# Questions at a Tryptophan: A Nanobody Against a DM2 Domain

What should a binder place against a tryptophan that stands among greasy and positively charged neighbors? The target is a DM2 domain-containing protein from Spermatophyta, the seed plants, and this tryptophan is the only one in its chain. The binder is a nanobody, which reaches the target mostly through three loops, CDR1, CDR2 and CDR3. Every structure and every outcome below was computed; none was measured.

Target sequence: MSRVFGGCRVLMAAAKAEAASPAPEKMKSGLLKPQSISPALKKFVGVPEISRNEAVKKIWEHIKLNQLQDPANKRQIHCDDKLKSILDGRDKVGMFEISGLLASHFPKRK

Starting design: DVQLVESGGGLVQPGGSLRLSCAASESGFFVFFMAWYRQGPGEQRELVAVIDVDGRSDYADSVKGRFTISRDNAKNMVYLLMSNLRPEDTAVYYCNRLGFGPWGQGTQVTVSS

Here is the predicted structure of the unmutated complex.
């Protein structure tokens, strides 16, 4: 006799369907376009071109991995040496300051 | 984990309007571009609208002029105002940070006479 139904436990939690990966971006938009970036940002992200949103995503991956958010104030980021190299040497930055500080690493927008 | 809850879907007649809402679990969500996607019956999920941190937006050609994405960072909300709805807009609509998974359950929009 085979085992009892394998889904009888809270298998939704244990065998939960991992949500599908992000849908491909098929929209033609300048907001989505990878651009050439500064040498410092290239060193940080590891690619020669990247979109602004993807650069922010890589920065936040780094912040989370290294636990750089202030535990008492998650809006404040304590920069390590890698972040300082691309965020104007700042020791601390606000979470909403990051996109503006990245502007110097990208070509100027029209 | 960041949580997203879509709402505001429903049954509407052609030419009608709906406003979809997306609530995020934390305020830091809005350091990213935000997007609405949709998945029609038997179709792949497609990006329909995007909005950057500064409020600039863009749209798929099929919805341009009819849909408006907006964000309210103070309320941890993203919206999609849909106007002049057509039967081909029938889909489950999902919000997310642009380029992220996993997906929420979405909100069903049905445009039918």
């Amino acid at each position: 006799m085979s085992r009892v139904f394998g889904g009888c436990r809270v298998l939704m939690a244990a065998a939960k369907a991992e949500a599908a990966s992000p849908a491909p971006e098929k929209m033609k938009s300048g907001l989505l376009k990878p651009q050439s970036i500064s040498p410092a940002l290239k060193k940080f992200v590891g690619v020669p071109e990247i979109s602004r949103n993807e650069a922010v995503k890589k920065i936040w991956e780094h912040i989370k991995l290294n636990q750089l958010q202030d535990p008492a104030n998650k809006r404040q980021i304590h920069c390590d040496d890698k972040l300082k190299s691309i965020l104007d040497g700042r020791d601390k930055v606000g979470m909403f300051e990051i996109s503006g500080l990245l502007a110097s690493h990208f070509p100027k927008r029209k | 984990d960041v949580q997203l809850v879509e709402s505001g879907g429903g049954l509407v007649q052609p030419g009608g309007s709906l406003r979809l809402s997306c609530a995020a679990s934390e305020s830091g969500f809005f350091v990213f571009f935000m997007a609405w996607y949709r998945q029609g019956p038997g179709e792949q999920r497609e990006l329909v609208a995007v909005i950057d941190v500064d409020g600039r937006s863009d749209y798929a050609d099929s919805v341009k002029g009819r849909f408006t994405i907006s964000r309210d960072n103070a309320k941890n909300m993203v919206y999609l105002l849909m106007s002049n709805l057509r039967p081909e807009d029938t889909a489950v609509y999902y919000c997310n940070r642009l380029g992220f998974g996993p997906w929420g359950q979405g909100t069903q929009v049905t445009v039918s006479s």

Residues are numbered sequentially along each chain, so antibody numbering schemes don't apply. In the starting model, the binder's CDR1 lies over the target's Trp60, Met95 and Phe96, its CDR2 reaches Leu32 and Arg109, and its CDR3 meets Asn53 and Lys57. Each design below changes the running best, which is at first the starting design.

## 1. F30W/Y59L

Problem: In CDR1, the binder's Phe30 packs against the target's Phe96. In CDR2, its Tyr59 only grazes Met27. Can a larger aromatic at 30 and a purely greasy leucine at 59 serve as well?

Solution: The pair is predicted to be very harmful, and the running best stays. The model finds no placement it can trust, so there are no new contacts to read. Tryptophan may be too bulky for the spot beside Phe96, but the two substitutions can't be separated.

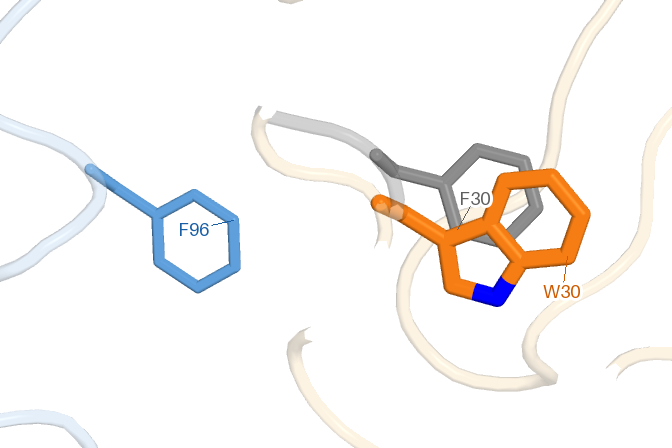
F30W beside the target's Phe96, with the old side chain in gray, the new one in orange and the target residue in blue. The close-ups each come from a single predicted structure, whose polar contacts are dashed; only those that persist from model to model count as bonds in the text.

## 2. V31A/G101D

Problem: Val31 in CDR1 packs on the target's Trp60, Met95 and Phe96. Gly101 in CDR3 lightly touches Ala20 and Pro22. What happens if the first shrinks to alanine and the second gains a negative charge?

Solution: Predicted binding is greatly reduced, so neither substitution is kept. The binder's position becomes uncertain. Alanine probably offers too little greasy surface to this patch, though G101D may share the blame.

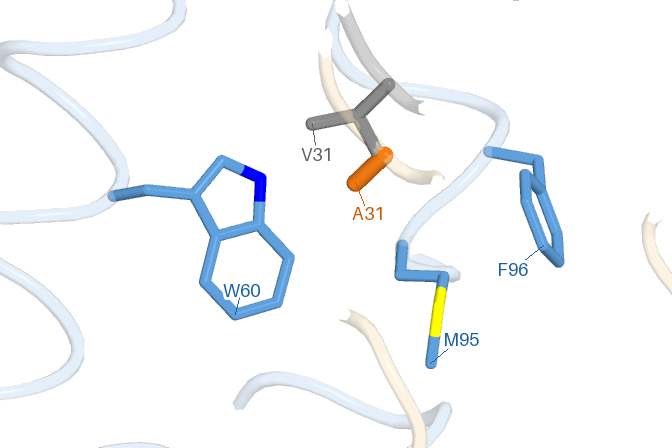
V31A with the target's Trp60, Met95 and Phe96.

## 3. G99Y/F100H

Problem: Two neighbors in CDR3 change. Gly99 makes a backbone hydrogen bond to the target's Lys57, and Phe100 packs on that same lysine. Could tyrosine and histidine hold on to it?

Solution: The design is computed to be unfavorable, and the running best is unchanged. Tyr99 makes only faint contact with Glu25, Leu32 and Asn53, while His100 has no steady partner. The binder's Phe33 and Leu98 also lose their backbone hydrogen bonds to Asn53. New packing by Phe33, Val50 and Arg56 doesn't make up for this, perhaps because histidine is smaller and more polar than phenylalanine.

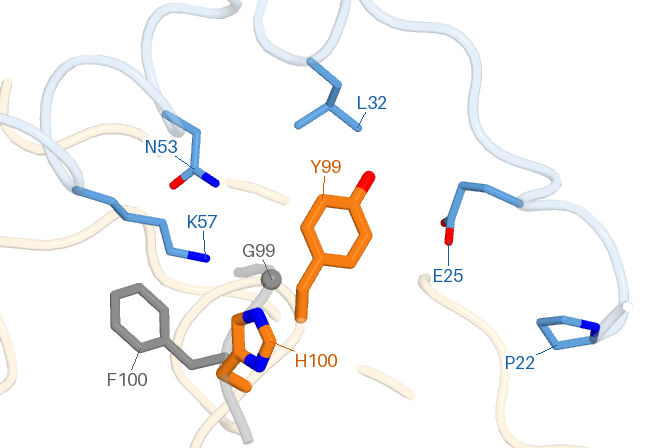
G99Y and F100H with the target's Pro22, Glu25, Leu32, Asn53 and Lys57.

## 4. G99V/G101Y

Problem: Both CDR3 glycines now receive side chains. Gly99 holds Lys57 through its backbone, and Gly101 brushes the target's Ala20 and Pro22. Is there room for valine and tyrosine?

Solution: This is predicted to be strongly harmful, and both glycines stay. No dependable pose emerges. Added bulk in a tight stretch of loop is a likely cause, but the design doesn't show which position matters more.

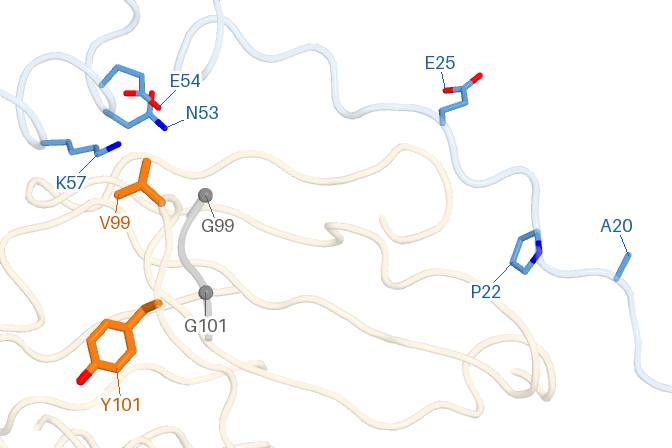
G99V and G101Y with the target's Ala20, Pro22, Glu25, Asn53, Glu54 and Lys57.

## 5. V31A/V53P/G99Y/F100L

Problem: Four positions change together. Val31 packs on Trp60, Met95 and Phe96; Val53 in CDR2 barely reaches Ser99; Gly99 and Phe100 both engage Lys57. Can the loops absorb a smaller residue, a rigid proline, a tyrosine and a leucine all at once?

Solution: Predicted binding falls far below that of the running best, which carries on as before. The model can't place this binder with confidence. Lost greasy and aromatic surface at 31 and 100 would fit the result, but four simultaneous changes allow no firmer reading.

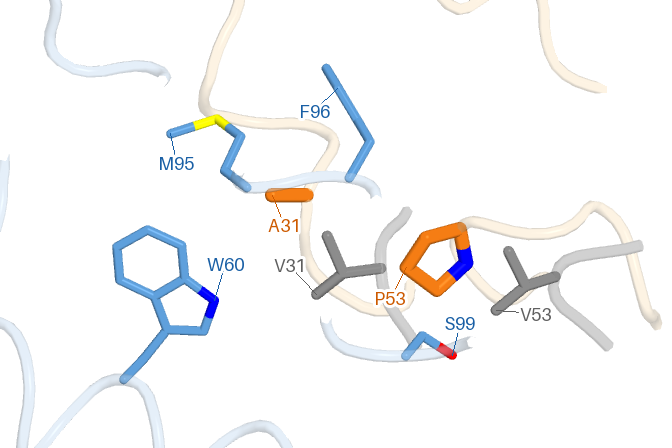
V31A and V53P with the target's Trp60, Met95, Phe96 and Ser99.

## 6. R56N/L98Y

Problem: Arg56 in CDR2 sits close to the target's Arg109, positive facing positive. Leu98 in CDR3 makes a backbone hydrogen bond to Asn53. Does removing the like charge help when leucine also becomes tyrosine?

Solution: No: the design is computed to be highly unfavorable, and both original residues remain. With the pose unsettled, the contacts don't explain why. Any relief from removing the like charge is evidently not enough to rescue the pair.

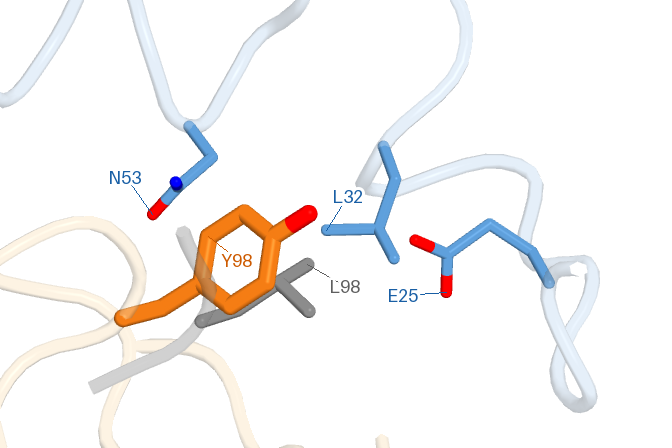
L98Y with the target's Glu25, Leu32 and Asn53.

## 7. S27D/F32Q/F100W/G101Y

Problem: In CDR1, Ser27 hydrogen-bonds to the target's Arg75, and Phe32 packs on Val56, Lys57 and Trp60. In CDR3, Phe100 packs on Lys57 and Gly101 has only light contacts. What do an acid, a polar amide and two large aromatics do in their place?

Solution: The combination is predicted to be harmful, and none of it is carried forward. Asp27 forms a salt bridge with Lys74, Gln32 keeps Val56 and Trp60 and hydrogen-bonds to the backbone of Met95, and Trp100 still packs on Lys57. Tyr101 finds nothing steady. The binder shifts, and its Val31 loses Trp60 and Met95. Polar glutamine is probably a poor stand-in for phenylalanine here, although it isn't tested alone.

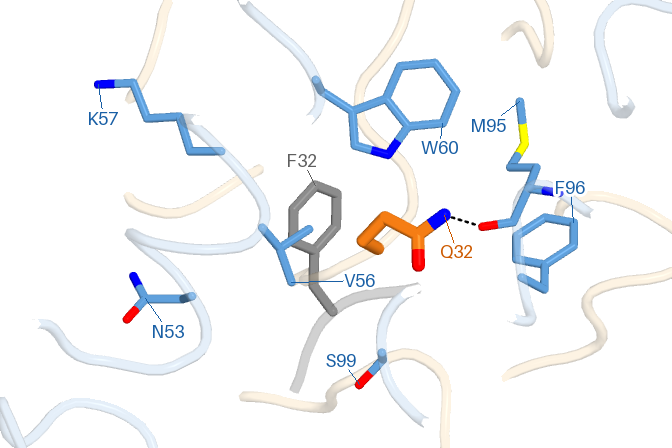
F32Q with the target's Asn53, Val56, Lys57, Trp60, Met95, Phe96 and Ser99.

## 8. F30Q/F100Y

Problem: Two phenylalanines become more polar. Phe30 packs on the target's Phe96, and Phe100 packs on Lys57. Do these places tolerate glutamine and tyrosine?

Solution: Predicted binding is much reduced, and both phenylalanines stay. The model loses confidence in where the binder sits. Glutamine gives up the aromatic surface that faced Phe96, a plausible reason, but F100Y could contribute as well.

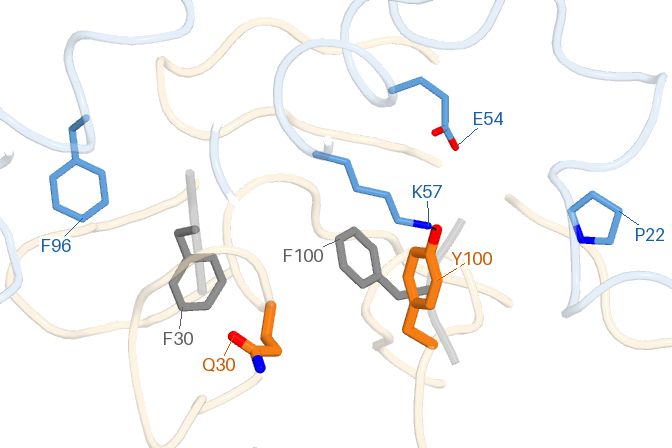
F30Q and F100Y with the target's Pro22, Glu54, Lys57 and Phe96.

## 9. V50Y/Y59L

Problem: Val50 in CDR2 packs on the target's Leu32, while Tyr59 just touches Met27. Can the larger aromatic sit at 50 instead, with leucine at 59?

Solution: The exchange is computed to be very unfavorable, and the running best still equals the starting design. No reliable arrangement is found. Tyrosine may simply be too large beside Leu32, but the effect of Y59L can't be subtracted.

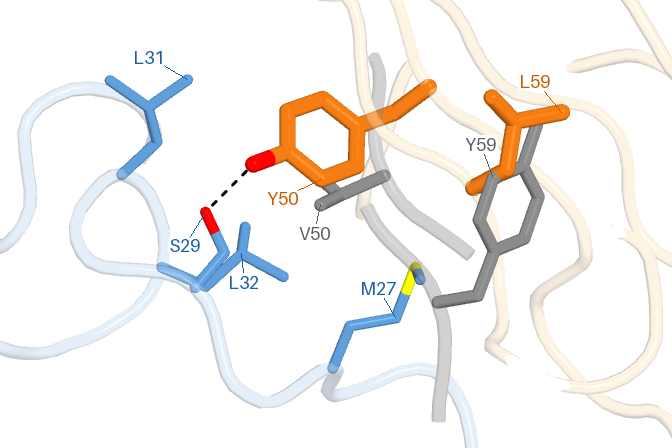
V50Y and Y59L with the target's Met27, Ser29, Leu31 and Leu32.

## 10. V31M/Y59D

Problem: Val31 covers Trp60, Met95 and Phe96, and Tyr59 lightly touches Met27. What if 31 receives a longer greasy side chain and 59 an acid?

Solution: Predicted binding is improved, and both substitutions enter the running best. Met31 packs on Val56, Trp60, Met95 and Ile98, while Asp59 touches Met27 as faintly as tyrosine did. The binder's Phe100 now reaches Trp60 too, though Phe33 loses its backbone hydrogen bond to Asn53. Methionine's longer greasy chain is a reasonable explanation, but Y59D isn't ruled out.

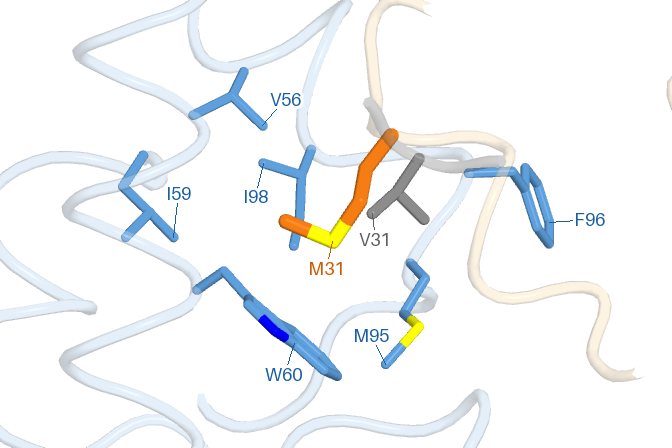
V31M with the target's Val56, Ile59, Trp60, Met95, Phe96 and Ile98.

## 11. M31I/F33I

Problem: Met31 now packs on Val56, Trp60, Met95 and Ile98. Phe33, also in CDR1, packs on the target's Leu31, Leu32, Arg52 and Asn53. Would isoleucine suit both positions?

Solution: The pair is predicted to be harmful, so Met31 and Phe33 remain. Ile31 regains Phe96, and Ile33 makes a backbone hydrogen bond to Asn53 but loses Leu32 and Arg52. The pose shifts, and the binder's Gly99 gives up its backbone hydrogen bond to Lys57 while Phe100 leaves Trp60. Those CDR3 losses may outweigh the CDR1 gains.

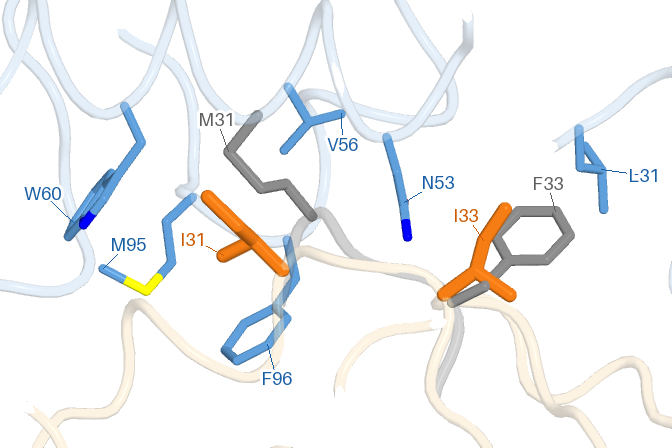
M31I and F33I, the old binder laid onto the new pose, with the target's Leu31, Asn53, Val56, Trp60, Met95 and Phe96.

## 12. S57T/D59Y

Problem: Both positions lie in CDR2 and make only slight contact, Ser57 with the target's Leu31 and Asp59 with Met27. Does adding a little bulk at 57 and restoring tyrosine at 59 matter?

Solution: Yes, by prediction: binding is reduced, and Ser57 and Asp59 stay in the running best. Yet Thr57 and Tyr59 touch the same residues just as lightly, so the contacts leave the result unexplained.

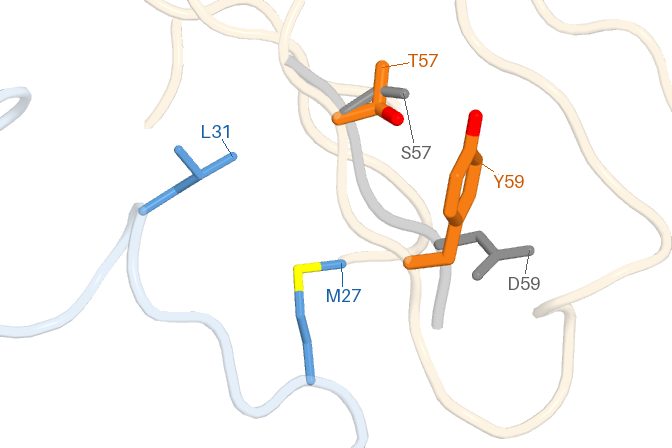
S57T and D59Y with the target's Met27 and Leu31.

## 13. F33G/R56K

Problem: Phe33 packs on Leu31, Leu32, Arg52 and Asn53. Arg56 packs on the target's Leu31 and on Arg109, despite the like charge. Can CDR1 do without a side chain at 33 if lysine preserves the charge at 56?

Solution: The design is computed to be severely unfavorable, and neither substitution is adopted. The binder no longer has a trustworthy position. Glycine removes all of the side-chain packing at 33, which probably hurts, though R56K changes alongside it.

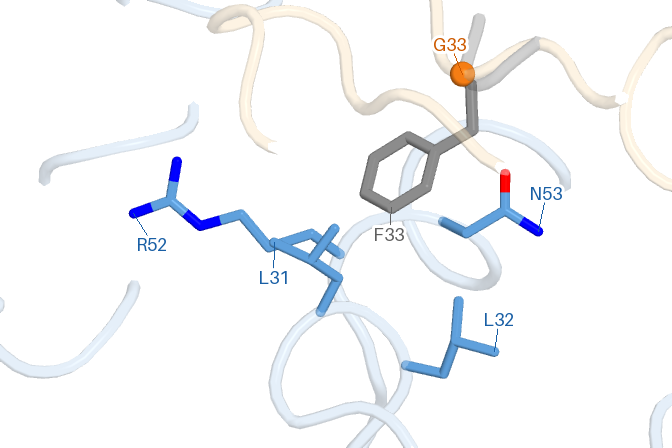
F33G, the variant laid onto the earlier design's pose, with the target's Leu31, Leu32, Arg52 and Asn53.

## 14. G28S/M31I/F33I/D59Y

Problem: The two isoleucines return, now with company. Gly28 in CDR1 barely meets the target's Met95, Met31 and Phe33 pack as before, and Asp59 grazes Met27. Do serine at 28 and tyrosine at 59 change the picture?

Solution: Together the four are predicted to be helpful, and all become part of the running best. Ser28 packs on Trp60 and Met95. Ile31 covers Val56, Trp60, Met95 and Phe96, and Ile33 packs on Leu31 and Asn53 with a backbone hydrogen bond to Asn53. Tyr59 still adds only a light touch. Since M31I/F33I lost without them, G28S and D59Y seem to matter in this setting, singly or jointly. Serine's added surface is one possible reason.

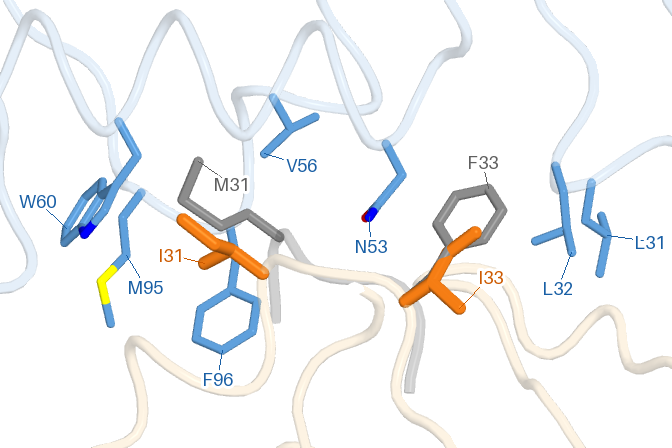
M31I and F33I with the target's Leu31, Leu32, Asn53, Val56, Trp60, Met95 and Phe96.

## 15. I33E/D58E

Problem: Ile33 packs on the target's Leu31 and Asn53. Asp58 in CDR2 hydrogen-bonds to Ser29. With Arg109 in the area, is glutamate at 33 an opportunity, and can 58 take a longer acid?

Solution: The design is predicted to be harmful, and Ile33 and Asp58 are retained. Glu33 does form a salt bridge with Arg109 and keeps the backbone hydrogen bond to Asn53, but its packing on Leu31 is gone. Glu58 loses Ser29. As the pose moves, the binder's Ser27 also lets go of Arg75. A charge placed near greasy Leu31 probably costs more than the salt bridge returns.

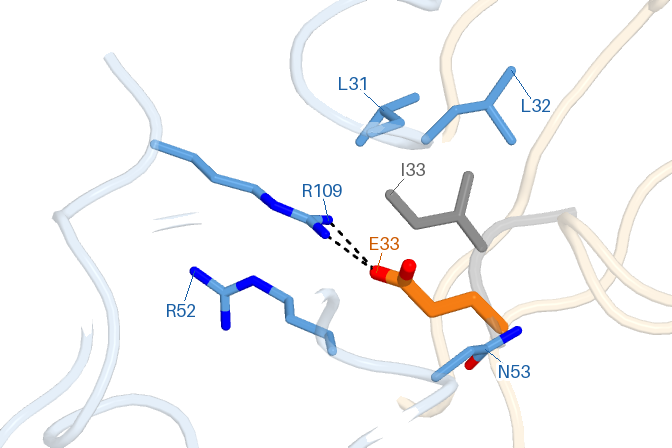
I33E with the target's Leu31, Leu32, Arg52, Asn53 and Arg109.

## 16. F29A/I31T

Problem: Phe29 in CDR1 has no steady contact with the target, whereas Ile31 packs on Val56, Trp60, Met95 and Phe96. Is it wise to trim the first to alanine and make the second more polar?

Solution: Predicted binding is improved, and both substitutions join the running best. Thr31 hydrogen-bonds to Trp60 and still packs on Trp60, Met95 and Phe96, giving up only Val56. Ala29 remains without a partner. The pose shifts, bringing the binder's Glu26 into a salt bridge with Lys64, while Ser27 loses Arg75. Threonine's mix of polar and greasy surface may suit Trp60, but F29A could also contribute.

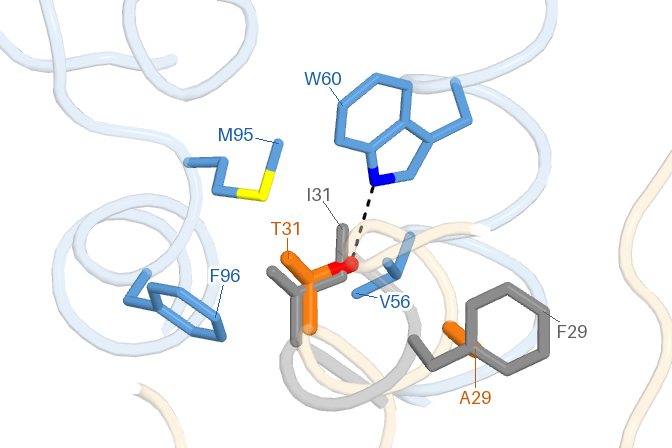
F29A and I31T with the target's Val56, Trp60, Met95 and Phe96.

## 17. D52R/G101A

Problem: Asp52 in CDR2 forms a salt bridge with the target's Arg109. Gly101 in CDR3 has no steady contact. What follows from reversing the charge at 52 and adding a small methyl group at 101?

Solution: This is computed to be extremely unfavorable, and both residues are left alone. The model offers no secure pose. Arginine facing Arg109 would replace attraction with repulsion, the likeliest reason, although G101A is untested by itself.

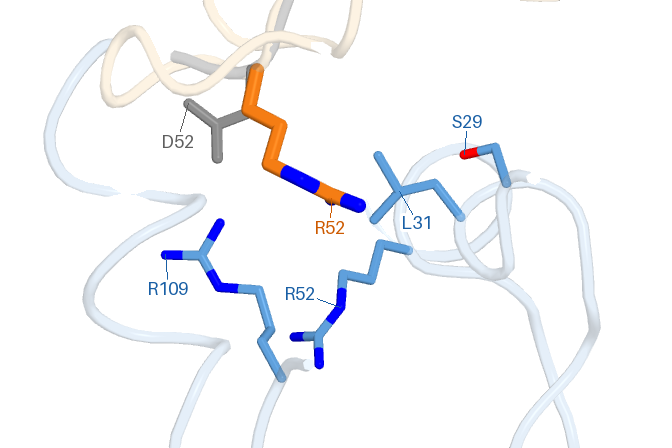
D52R, the variant laid onto the earlier design's pose, with the target's Ser29, Leu31, Arg52 and Arg109.

## 18. F32V/D52I/R56L/L98F

Problem: Phe32 packs on Asn53, Val56, Lys57 and Trp60. Asp52 pairs with Arg109, Arg56 hydrogen-bonds to the backbone of the target's Lys110, and Leu98 packs on Leu31 and Leu32. Can greasier side chains replace the charges while valine and phenylalanine fill 32 and 98?

Solution: Predicted binding drops sharply, and the running best stands. No pose can be relied on. Losing the negative charge opposite Arg109 is a probable contributor, but the four effects are inseparable.

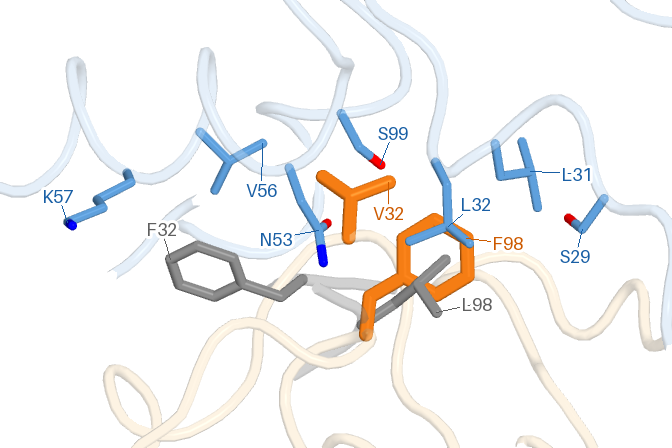
F32V and L98F, the variant laid onto the earlier design's pose, with the target's Leu31, Leu32, Asn53, Val56, Lys57 and Ser99, among others.

## The overall best

The best design is the one reached with F29A/I31T. It differs from the starting design by G28S, F29A, V31T and F33I, with position 59 back to tyrosine, and its predicted binding is far better than the start's.

Final design: DVQLVESGGGLVQPGGSLRLSCAASESSAFTFIMAWYRQGPGEQRELVAVIDVDGRSDYADSVKGRFTISRDNAKNMVYLLMSNLRPEDTAVYYCNRLGFGPWGQGTQVTVSS

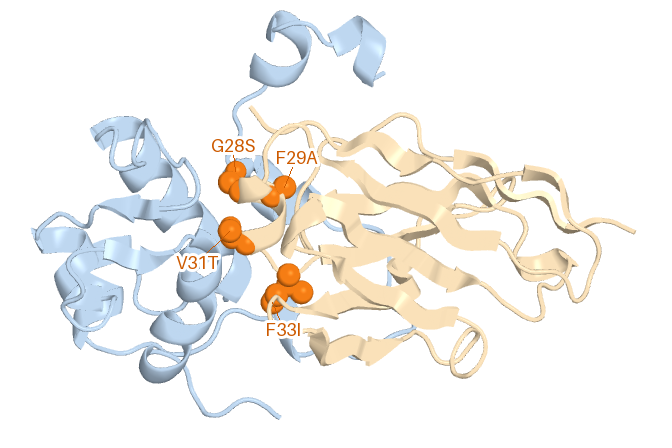
The whole final complex, with the target in pale blue, the binder in pale orange and the side chains that differ from the start as orange spheres.

## What does this target want from a binder?

The predictions favor a CDR1 that covers Trp60, Met95 and Phe96. Position 31 carries much of this: valine, methionine, isoleucine and threonine all appear in a running best, while both designs with alanine fare far worse. Phenylalanine is favored at 30 and 32, where every replacement loses, always in company. At 33, isoleucine is in the best design, but it succeeded only alongside other changes; glycine and glutamate did not.

CDR2 should keep an acid at 52 for Arg109, since arginine and isoleucine both accompany large losses. In CDR3, the predictions favor leucine at 98, phenylalanine at 100, and glycine at 99 and 101. Even tryptophan at 100, which kept Lys57, came in a losing combination.

What to avoid, then, is a positive charge facing Arg109, a charge beside Leu31 even when it gains a salt bridge, and added bulk at the CDR3 glycines. Most of these lessons rest on combined substitutions, so they are best treated as leads to test one at a time.